The target is a DUF2493 domain-containing protein from unclassified Caudoviricetes.

Target sequence: MKRLLITGSRHTVDMKTIEHRLAHEFEEHPDAVLVHGGAAGADNIAGYIWFEFGGNVEVHYANWDQYGKAAGNIRNQEMVDLGAYLCLAFPMKQSTGTFDCIKRADKAGIPVETIMLGR

Starting minibinder sequence: MSLKEKLEEIAKELEKAKGKGFKVDGYPVELESTSNREGLGFIKLRILDKNGKKTKNFITFPVLENQSLEEIREMLK

Predicted structure:
Amino acid sequence: MKRLLITGSRHTVDMKTIEHRLAHEFEEHPDAVLVHGGAAGADNIAGYIWFEFGGNVEVHYANWDQYGKAAGNIRNQEMVDLGAYLCLAFPMKQSTGTFDCIKRADKAGIPVETIMLGR
Amino acid sequence: MSLKEKLEEIAKELEKAKGKGFKVDGYPVELESTSNREGLGFIKLRILDKNGKKTKNFITFPVLENQSLEEIREMLK
């Protein structure tokens, strides 16, 4: 099972760039499962686009009730632990971004491609 | 200039910068590839480690058909 891990900005992002990058990926790996954390922004946009292409989407929501402030980091590690052939990150250039998932993926040996939005 | 021609020119500039400590966002990088798909281009840059060796990581910049060469160069600073 091939997993494509998504992370990125929780704010308004360039839907057209995300769509074009995912269209290329879908052409090469149409059987890949797109995995994201259910956050607003890049996660939901990428999930919607992949679903509209006919791709499979796997969402991992953080359990805030159980883990409190650590829930996001725990969810990120769970996604990384499943393995992925590629992590696509969609941060905004001007934000410090959420790099926790990127760092975890890199540490796990998952290739990370960061798509720079909004320069 | 077409998007293809602009990407080719930028690729030549990045190839000349290879091995000379070129950095984006503080990361040493070198050109991996360029692509053009339905009027949207991508410049894919491979991240290098502190010893100049290739890592598994990339930074990719979208390029719009209406961006000038100067705008693309500014994006890569």
């Amino acid at each position: 099972m091939k997993r494509l891990l998504i992370t990125g900005s929780r704010h308004t992002v360039d839907m057209k760039t995300i769509e074009h990058r995912l269209a290329h990926e879908f052409e090469e790996h149409p059987d890949a499962v797109l995995v994201h954390g259910g956050a607003a922004g890049a996660d939901n946009i990428a999930g919607y686009i992949w679903f509209e292409f006919g791709g499979n989407v796997e969402v991992h929501y953080a359990n805030w009730d159980q883990y409190g402030k650590a829930a996001g980091n725990i969810r990120n590690q769970e996604m990384v632990d499943l393995g992925a052939y590629l992590c696509l990150a969609f941060p905004m250039k001007q934000s410090t971004g959420t790099f926790d998932c990127i760092k975890r993926a890199d540490k796990a040996g998952i290739p990370v491609e960061t798509i720079m939005l909004g320069r | 200039m077409s998007l293809k021609e602009k990407l080719e020119e930028i690729a030549k500039e990045l190839e000349k910068a290879k091995g000379k400590g070129f950095k984006v966002d503080g990361y040493p990088v070198e050109l991996e590839s360029t692509s053009n798909r339905e009027g949207l281009g991508f410049i894919k840059l491979r991240i290098l480690d502190k010893n100049g060796k290739k890592t598994k990581n990339f930074i990719t910049f979208p390029v719009l058909e209406n961006q000038s060469l100067e705008e693309i160069r500014e994006m890569l600073k």

All structures and mutation effects here come from comparing computed models, and none is measured.

## Design 1: K44->R

According to the prediction, K44->R makes the binder no better or worse at holding the target. On binder strand 3, either residue lies against target E113 and forms a salt bridge with it, although arginine also comes near the like charge of target R21. The starting sequence remains the current lead.

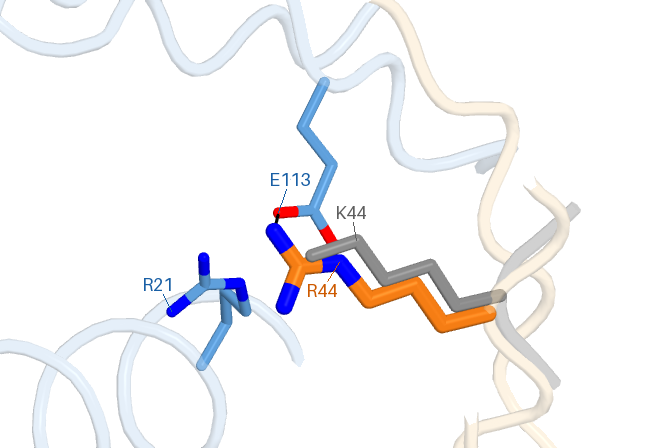
K44->R beside target R21 and E113, with the old side chain gray, the new one orange and target residues blue. Here and below, any dashes link polar atoms that lie close in one sampled model; the description keeps to bonds found in a majority of the models.

## Design 2: F61->R

Against the current lead, F61->R is predicted to give a poorer binder. The phenylalanine on strand 4 rests against target M116 and R119, whereas arginine only grazes M116. Binder D25 also loses its salt bridge to R119 and binder I59 leaves M116, though binder L40 gains contact with target T17. A positive charge may be unwelcome so near R119, and the mutation is dropped.

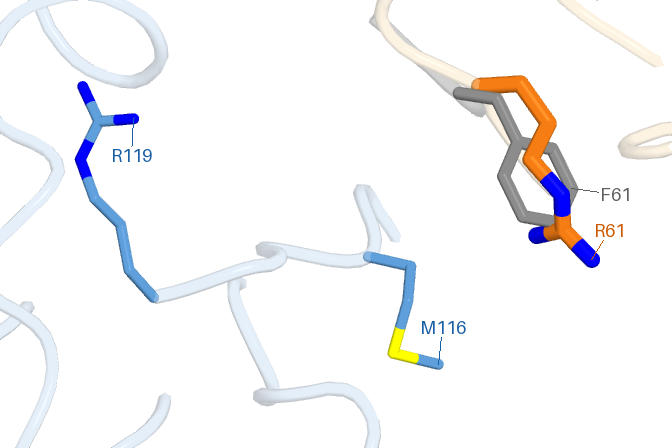
F61->R with target M116 and R119.

## Design 3: T60->Q

The short version for T60->Q: binding is expected to be much worse. Threonine on strand 4 hydrogen-bonds to target E113 and fits against E113 and I115, while its backbone pairs with target T114 and M116. The variant cannot be placed reliably on the target, so its contacts are unknown. Plausibly, a short, branched side chain supports this strand pairing better than a long, flexible one. T60 stays.

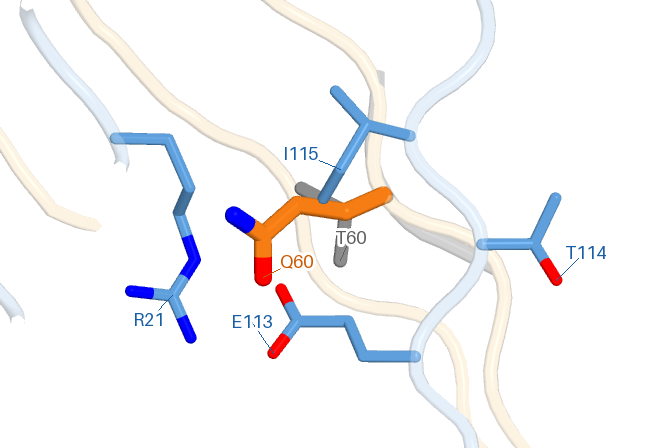
T60->Q, laid onto the earlier design's pose, with target R21, E113, T114 and I115.

## Design 4: K56->F

Predicted binding strength for the K56->F variant seems level with the current lead. This loop residue keeps touching target P111, but exchanges a hydrogen bond to the backbone of target G109 for backbone pairing with target V112. Binder R37 also picks up contact with target H24. The gains and loss may cancel, and the lead is unchanged.

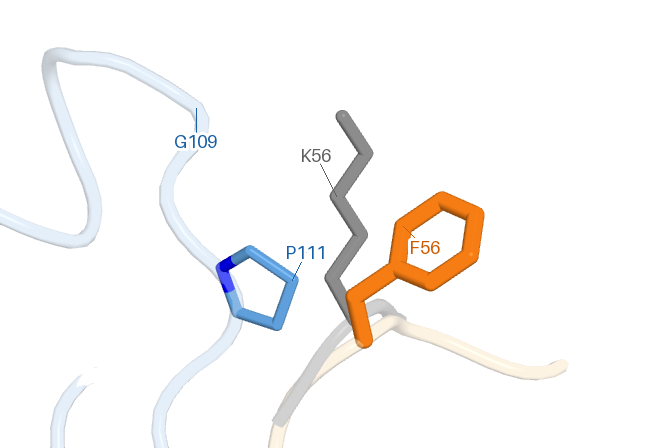
K56->F with target G109 and P111.

## Design 5: L40->I

The L40->I variant gains predicted affinity. Leucine on strand 3 leans on H20 in a target helix, and isoleucine keeps that contact while also reaching target K16, a turn away. Branching closer to the backbone may fit this surface better, and it generally suits a strand. This design becomes the current lead.

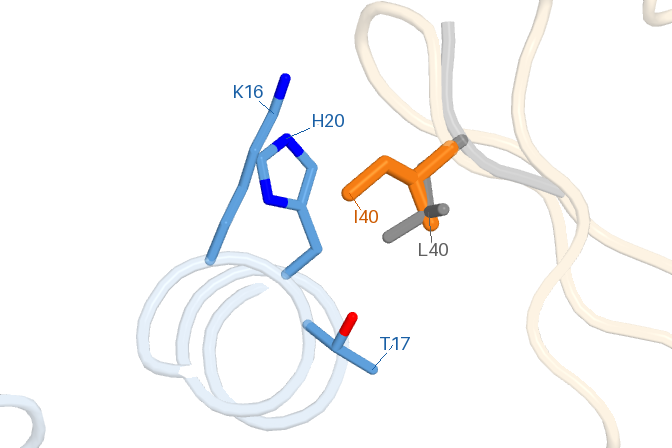
L40->I with target K16, T17 and H20.

## Design 6: R37->Y + K44->S + F58->T

What R37->Y + K44->S + F58->T does in the model, basically, is leave binding as it was. On strand 2, tyrosine replaces the salt bridge to target E27 with a hydrogen bond, gains a backbone hydrogen bond to target H20 and loses contact with target H24. Binder S44 gives up the salt bridge to target E113. Binder T58 no longer lies against E113 but keeps its backbone pairing with target V112 and T114.

Binder D25 and F61 also lose their contacts with target R119. These losses may be cheap or may be offset, which the combined change cannot distinguish. None of the mutations is kept.

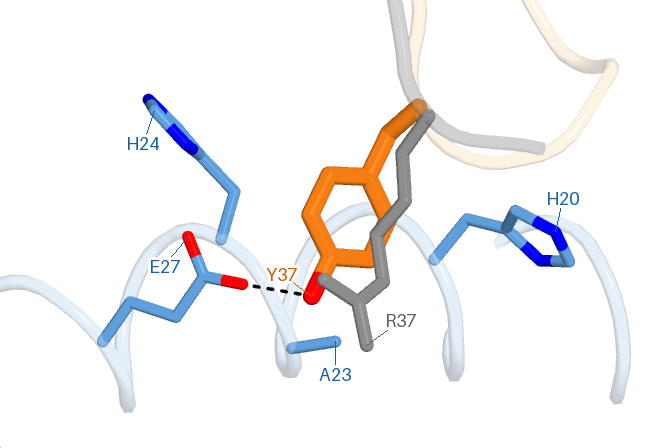
R37->Y with target H20, A23, H24 and E27.

## Design 7: E38->K + F61->L + L64->D

According to the prediction, E38->K + F61->L + L64->D makes the binder better at holding the target. Loop position 38 only brushes target H20, before and after. On strand 4, L61 keeps the contact with target M116 but not R119, and position 64 makes no lasting contact in either form. The contacts do not explain the gain, and no single mutation can be credited. All three pass into the new lead.

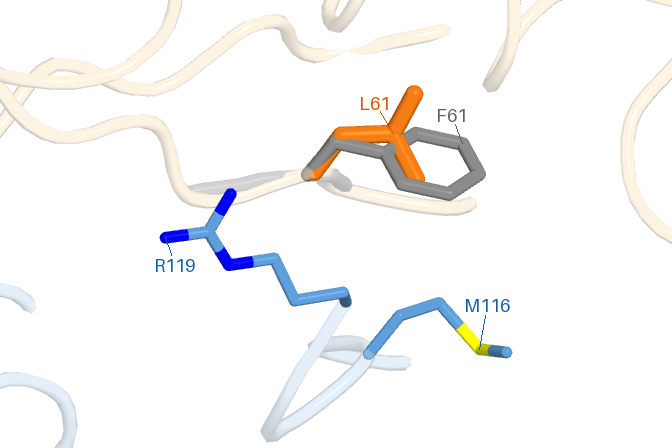
F61->L with target M116 and R119.

## Design 8: F22->L

Against the current lead, F22->L is predicted to leave binding about the same. Neither side chain at this strand 1 position engages the target consistently, and both are hydrophobic, which may be why the swap matters little. The lead keeps F22.

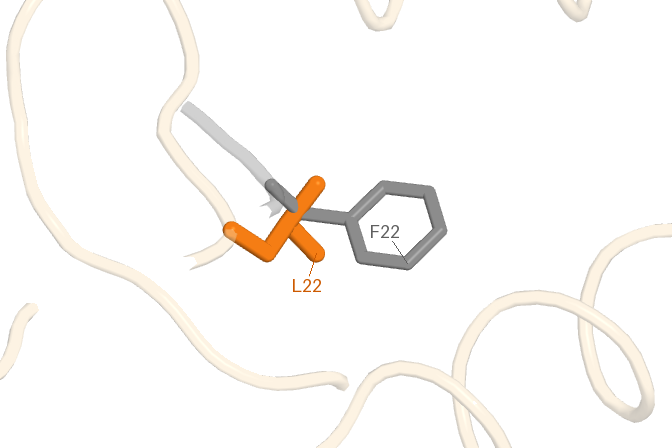
F22->L, with no target residue near enough to draw.

## Design 9: F42->Q

The short version for F42->Q: far weaker predicted binding. From strand 3, the phenylalanine ring covers T17, H20 and R21 on the target helix. Glutamine touches only H20, to which it hydrogen-bonds, and binder R37 loses contact with target A23. A new polar bond apparently cannot replace the broad, flat surface of the ring, so F42 stays.

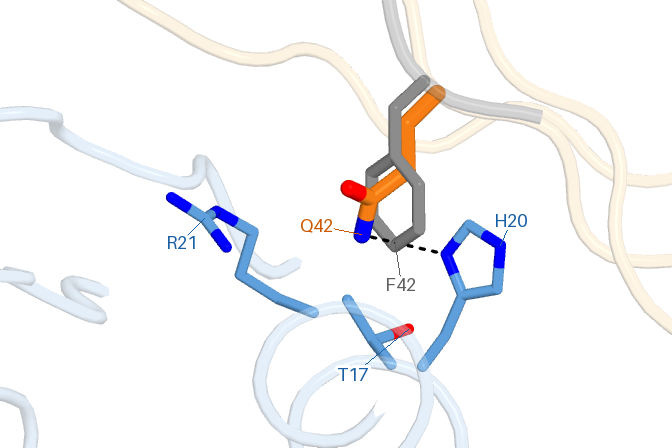
F42->Q with target T17, H20 and R21.

## Design 10: L61->I

Computed binding strength for the L61->I variant seems on a par with the current lead. Leucine sits against target M116, while isoleucine merely skims target R119. Losing M116 here costs little, which suggests that arginine's earlier trouble at this position involves its charge or its effect on neighbors. The lead retains L61.

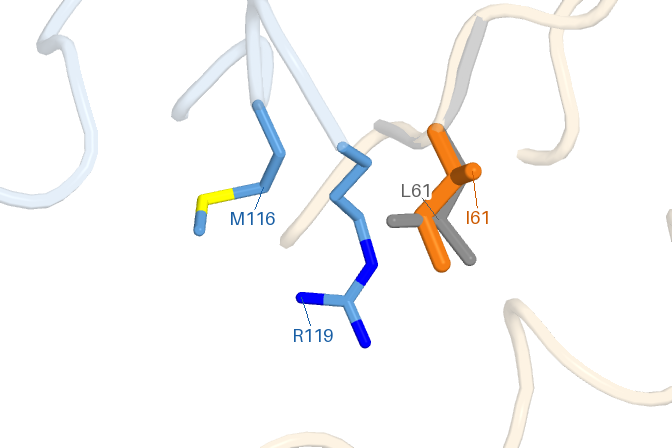
L61->I with target M116 and R119.

## Design 11: N57->L

The N57->L variant loses affinity in the model. Asparagine on strand 4 hydrogen-bonds to target D106 and to the backbone of target V112. Leucine touches both residues, but its side chain can make neither bond. Although binder K56 gains backbone pairing with V112, the site seems to need a polar partner, and the mutation is discarded.

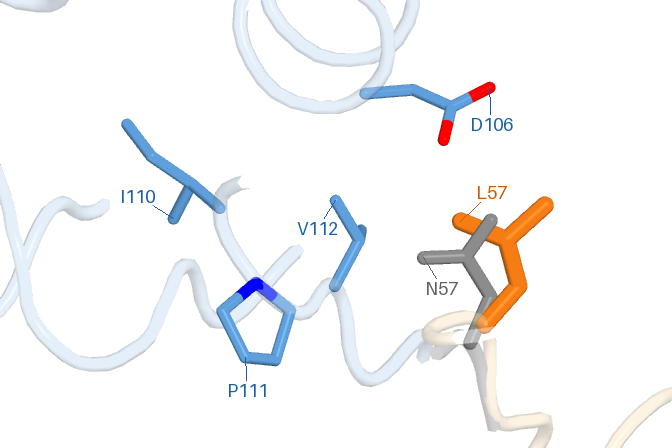
N57->L with target D106, I110, P111 and V112.

## Design 12: L14->F + L48->K + Q67->M

What L14->F + L48->K + Q67->M does, basically, is reduce predicted binding. Binder positions 14 in helix 1 and 48 in strand 3 have no persistent target contact before or after, and loop position 67 loses only a faint touch on target R119.

Elsewhere, binder R37, F42 and P62 lose contact with target A23, R21 and I115, respectively. The mutations may disturb the fold that presents these residues, though their separate roles are unknown. The lead stands.

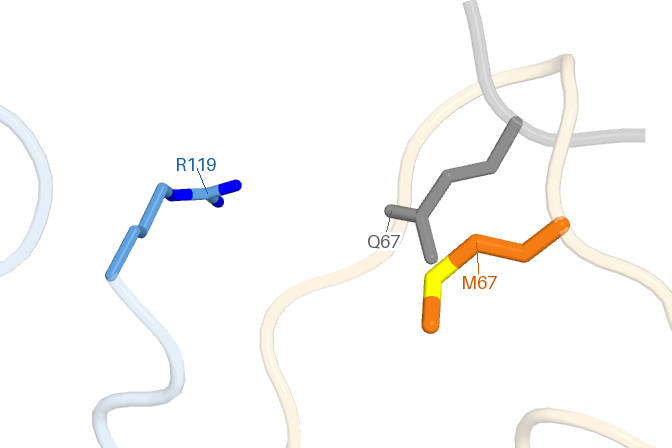
Q67->M with target R119.

## Design 13: I40->E + T60->H + Q67->D

According to the prediction, I40->E + T60->H + Q67->D makes the binder far worse at holding the target. In the lead, I40 meets target K16 and H20, T60 lies along target E113 to M116, and Q67 grazes target R119. The variant has no trustworthy bound arrangement to compare. Replacing T60 is a reasonable suspect given design 3, but the new negative charges could also contribute. The set is rejected.

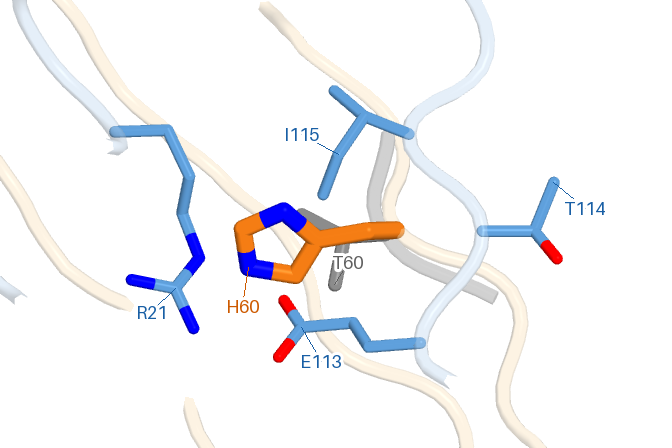
T60->H, laid onto the earlier design's pose, with target R21, E113, T114 and I115.

## Design 14: I59->K

Against the current lead, I59->K is predicted to give a better binder. Both side chains on strand 4 rest against target M116, so the contacts offer no clear reason. Lysine's hydrocarbon stem may preserve the packing while its charged tip sits comfortably in water. This design becomes the current lead.

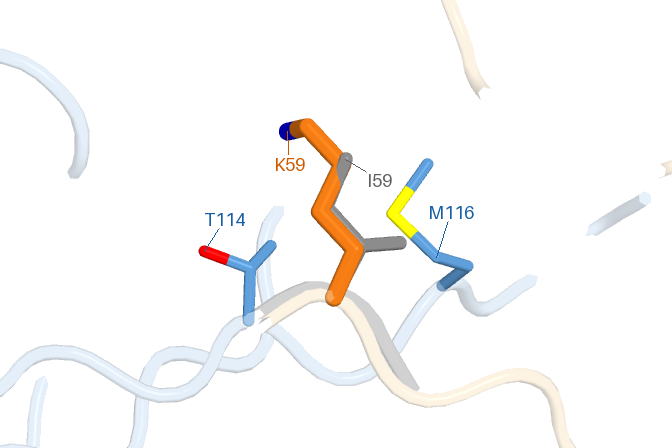
I59->K with target T114 and M116.

## Design 15: K54->P

The short version for K54->P: no real change in binding is expected. Neither residue holds a contact with the target, and this binder loop appears to tolerate proline's restricted backbone. The mutation is not carried forward.

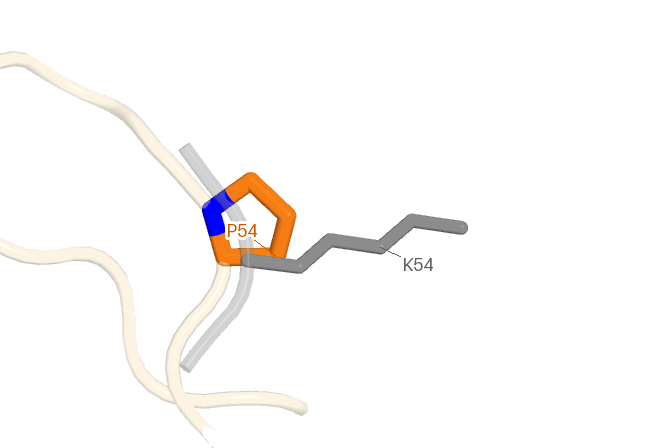
K54->P, with no target residue near enough to draw.

## Design 16: K44->M

Modelled binding strength for the K44->M variant seems lower than for the current lead. Methionine removes the like charge near target R21, but it also loses the salt bridge to target E113 and hardly reaches that residue. The bridge probably helps, as arginine's neutral result suggests. Serine loses it without a net penalty in design 6, but the accompanying mutations may compensate there. K44 stays.

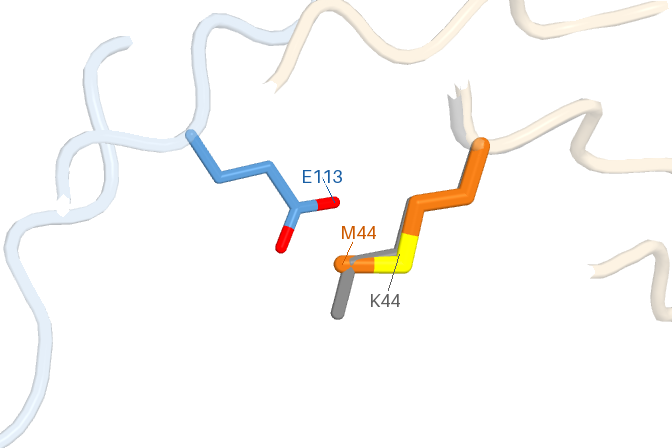
K44->M with target E113.

## What the target wants from a binder

The best design overall is design 14, which carries E38->K + L40->I + I59->K + F61->L + L64->D. It is predicted to bind far better than the start, and its interface is modelled with confidence.

Final sequence: MSLKEKLEEIAKELEKAKGKGFKVDGYPVELESTSNRKGIGFIKLRILDKNGKKTKNFKTLPVDENQSLEEIREMLK

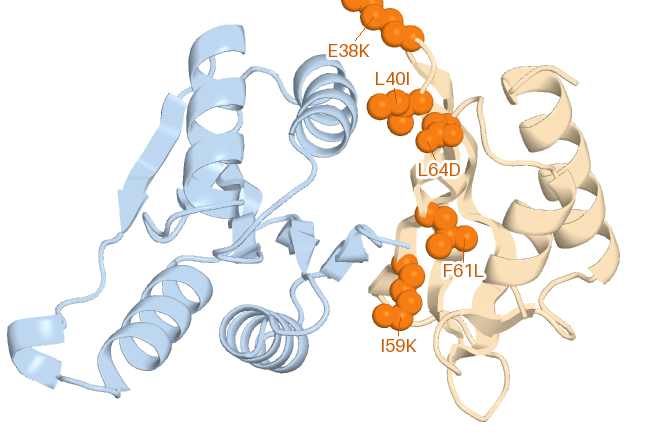
The final complex, with the target pale blue, the binder pale orange and side chains that differ from the start as orange spheres.

The predictions favor a binder whose strand 4 pairs, through the backbone of positions 58 and 60, with target V112 to M116. Along that strand they prefer compact threonine at 60 and hydrogen-bonding asparagine at 57. Near target M116, they favor lysine over isoleucine at binder position 59 and an uncharged, hydrophobic residue at 61.

Against the target helix, the predictions favor an aromatic ring at binder position 42 and branched, hydrophobic isoleucine at 40. Binder R37 pairs with target E27, and lysine or arginine at binder position 44 suits target E113.

The changes to avoid are a larger side chain at binder position 60 and a polar replacement for the ring at 42, which accompany the largest predicted losses. The predictions also disfavor leucine at 57, methionine at 44 and arginine at 61.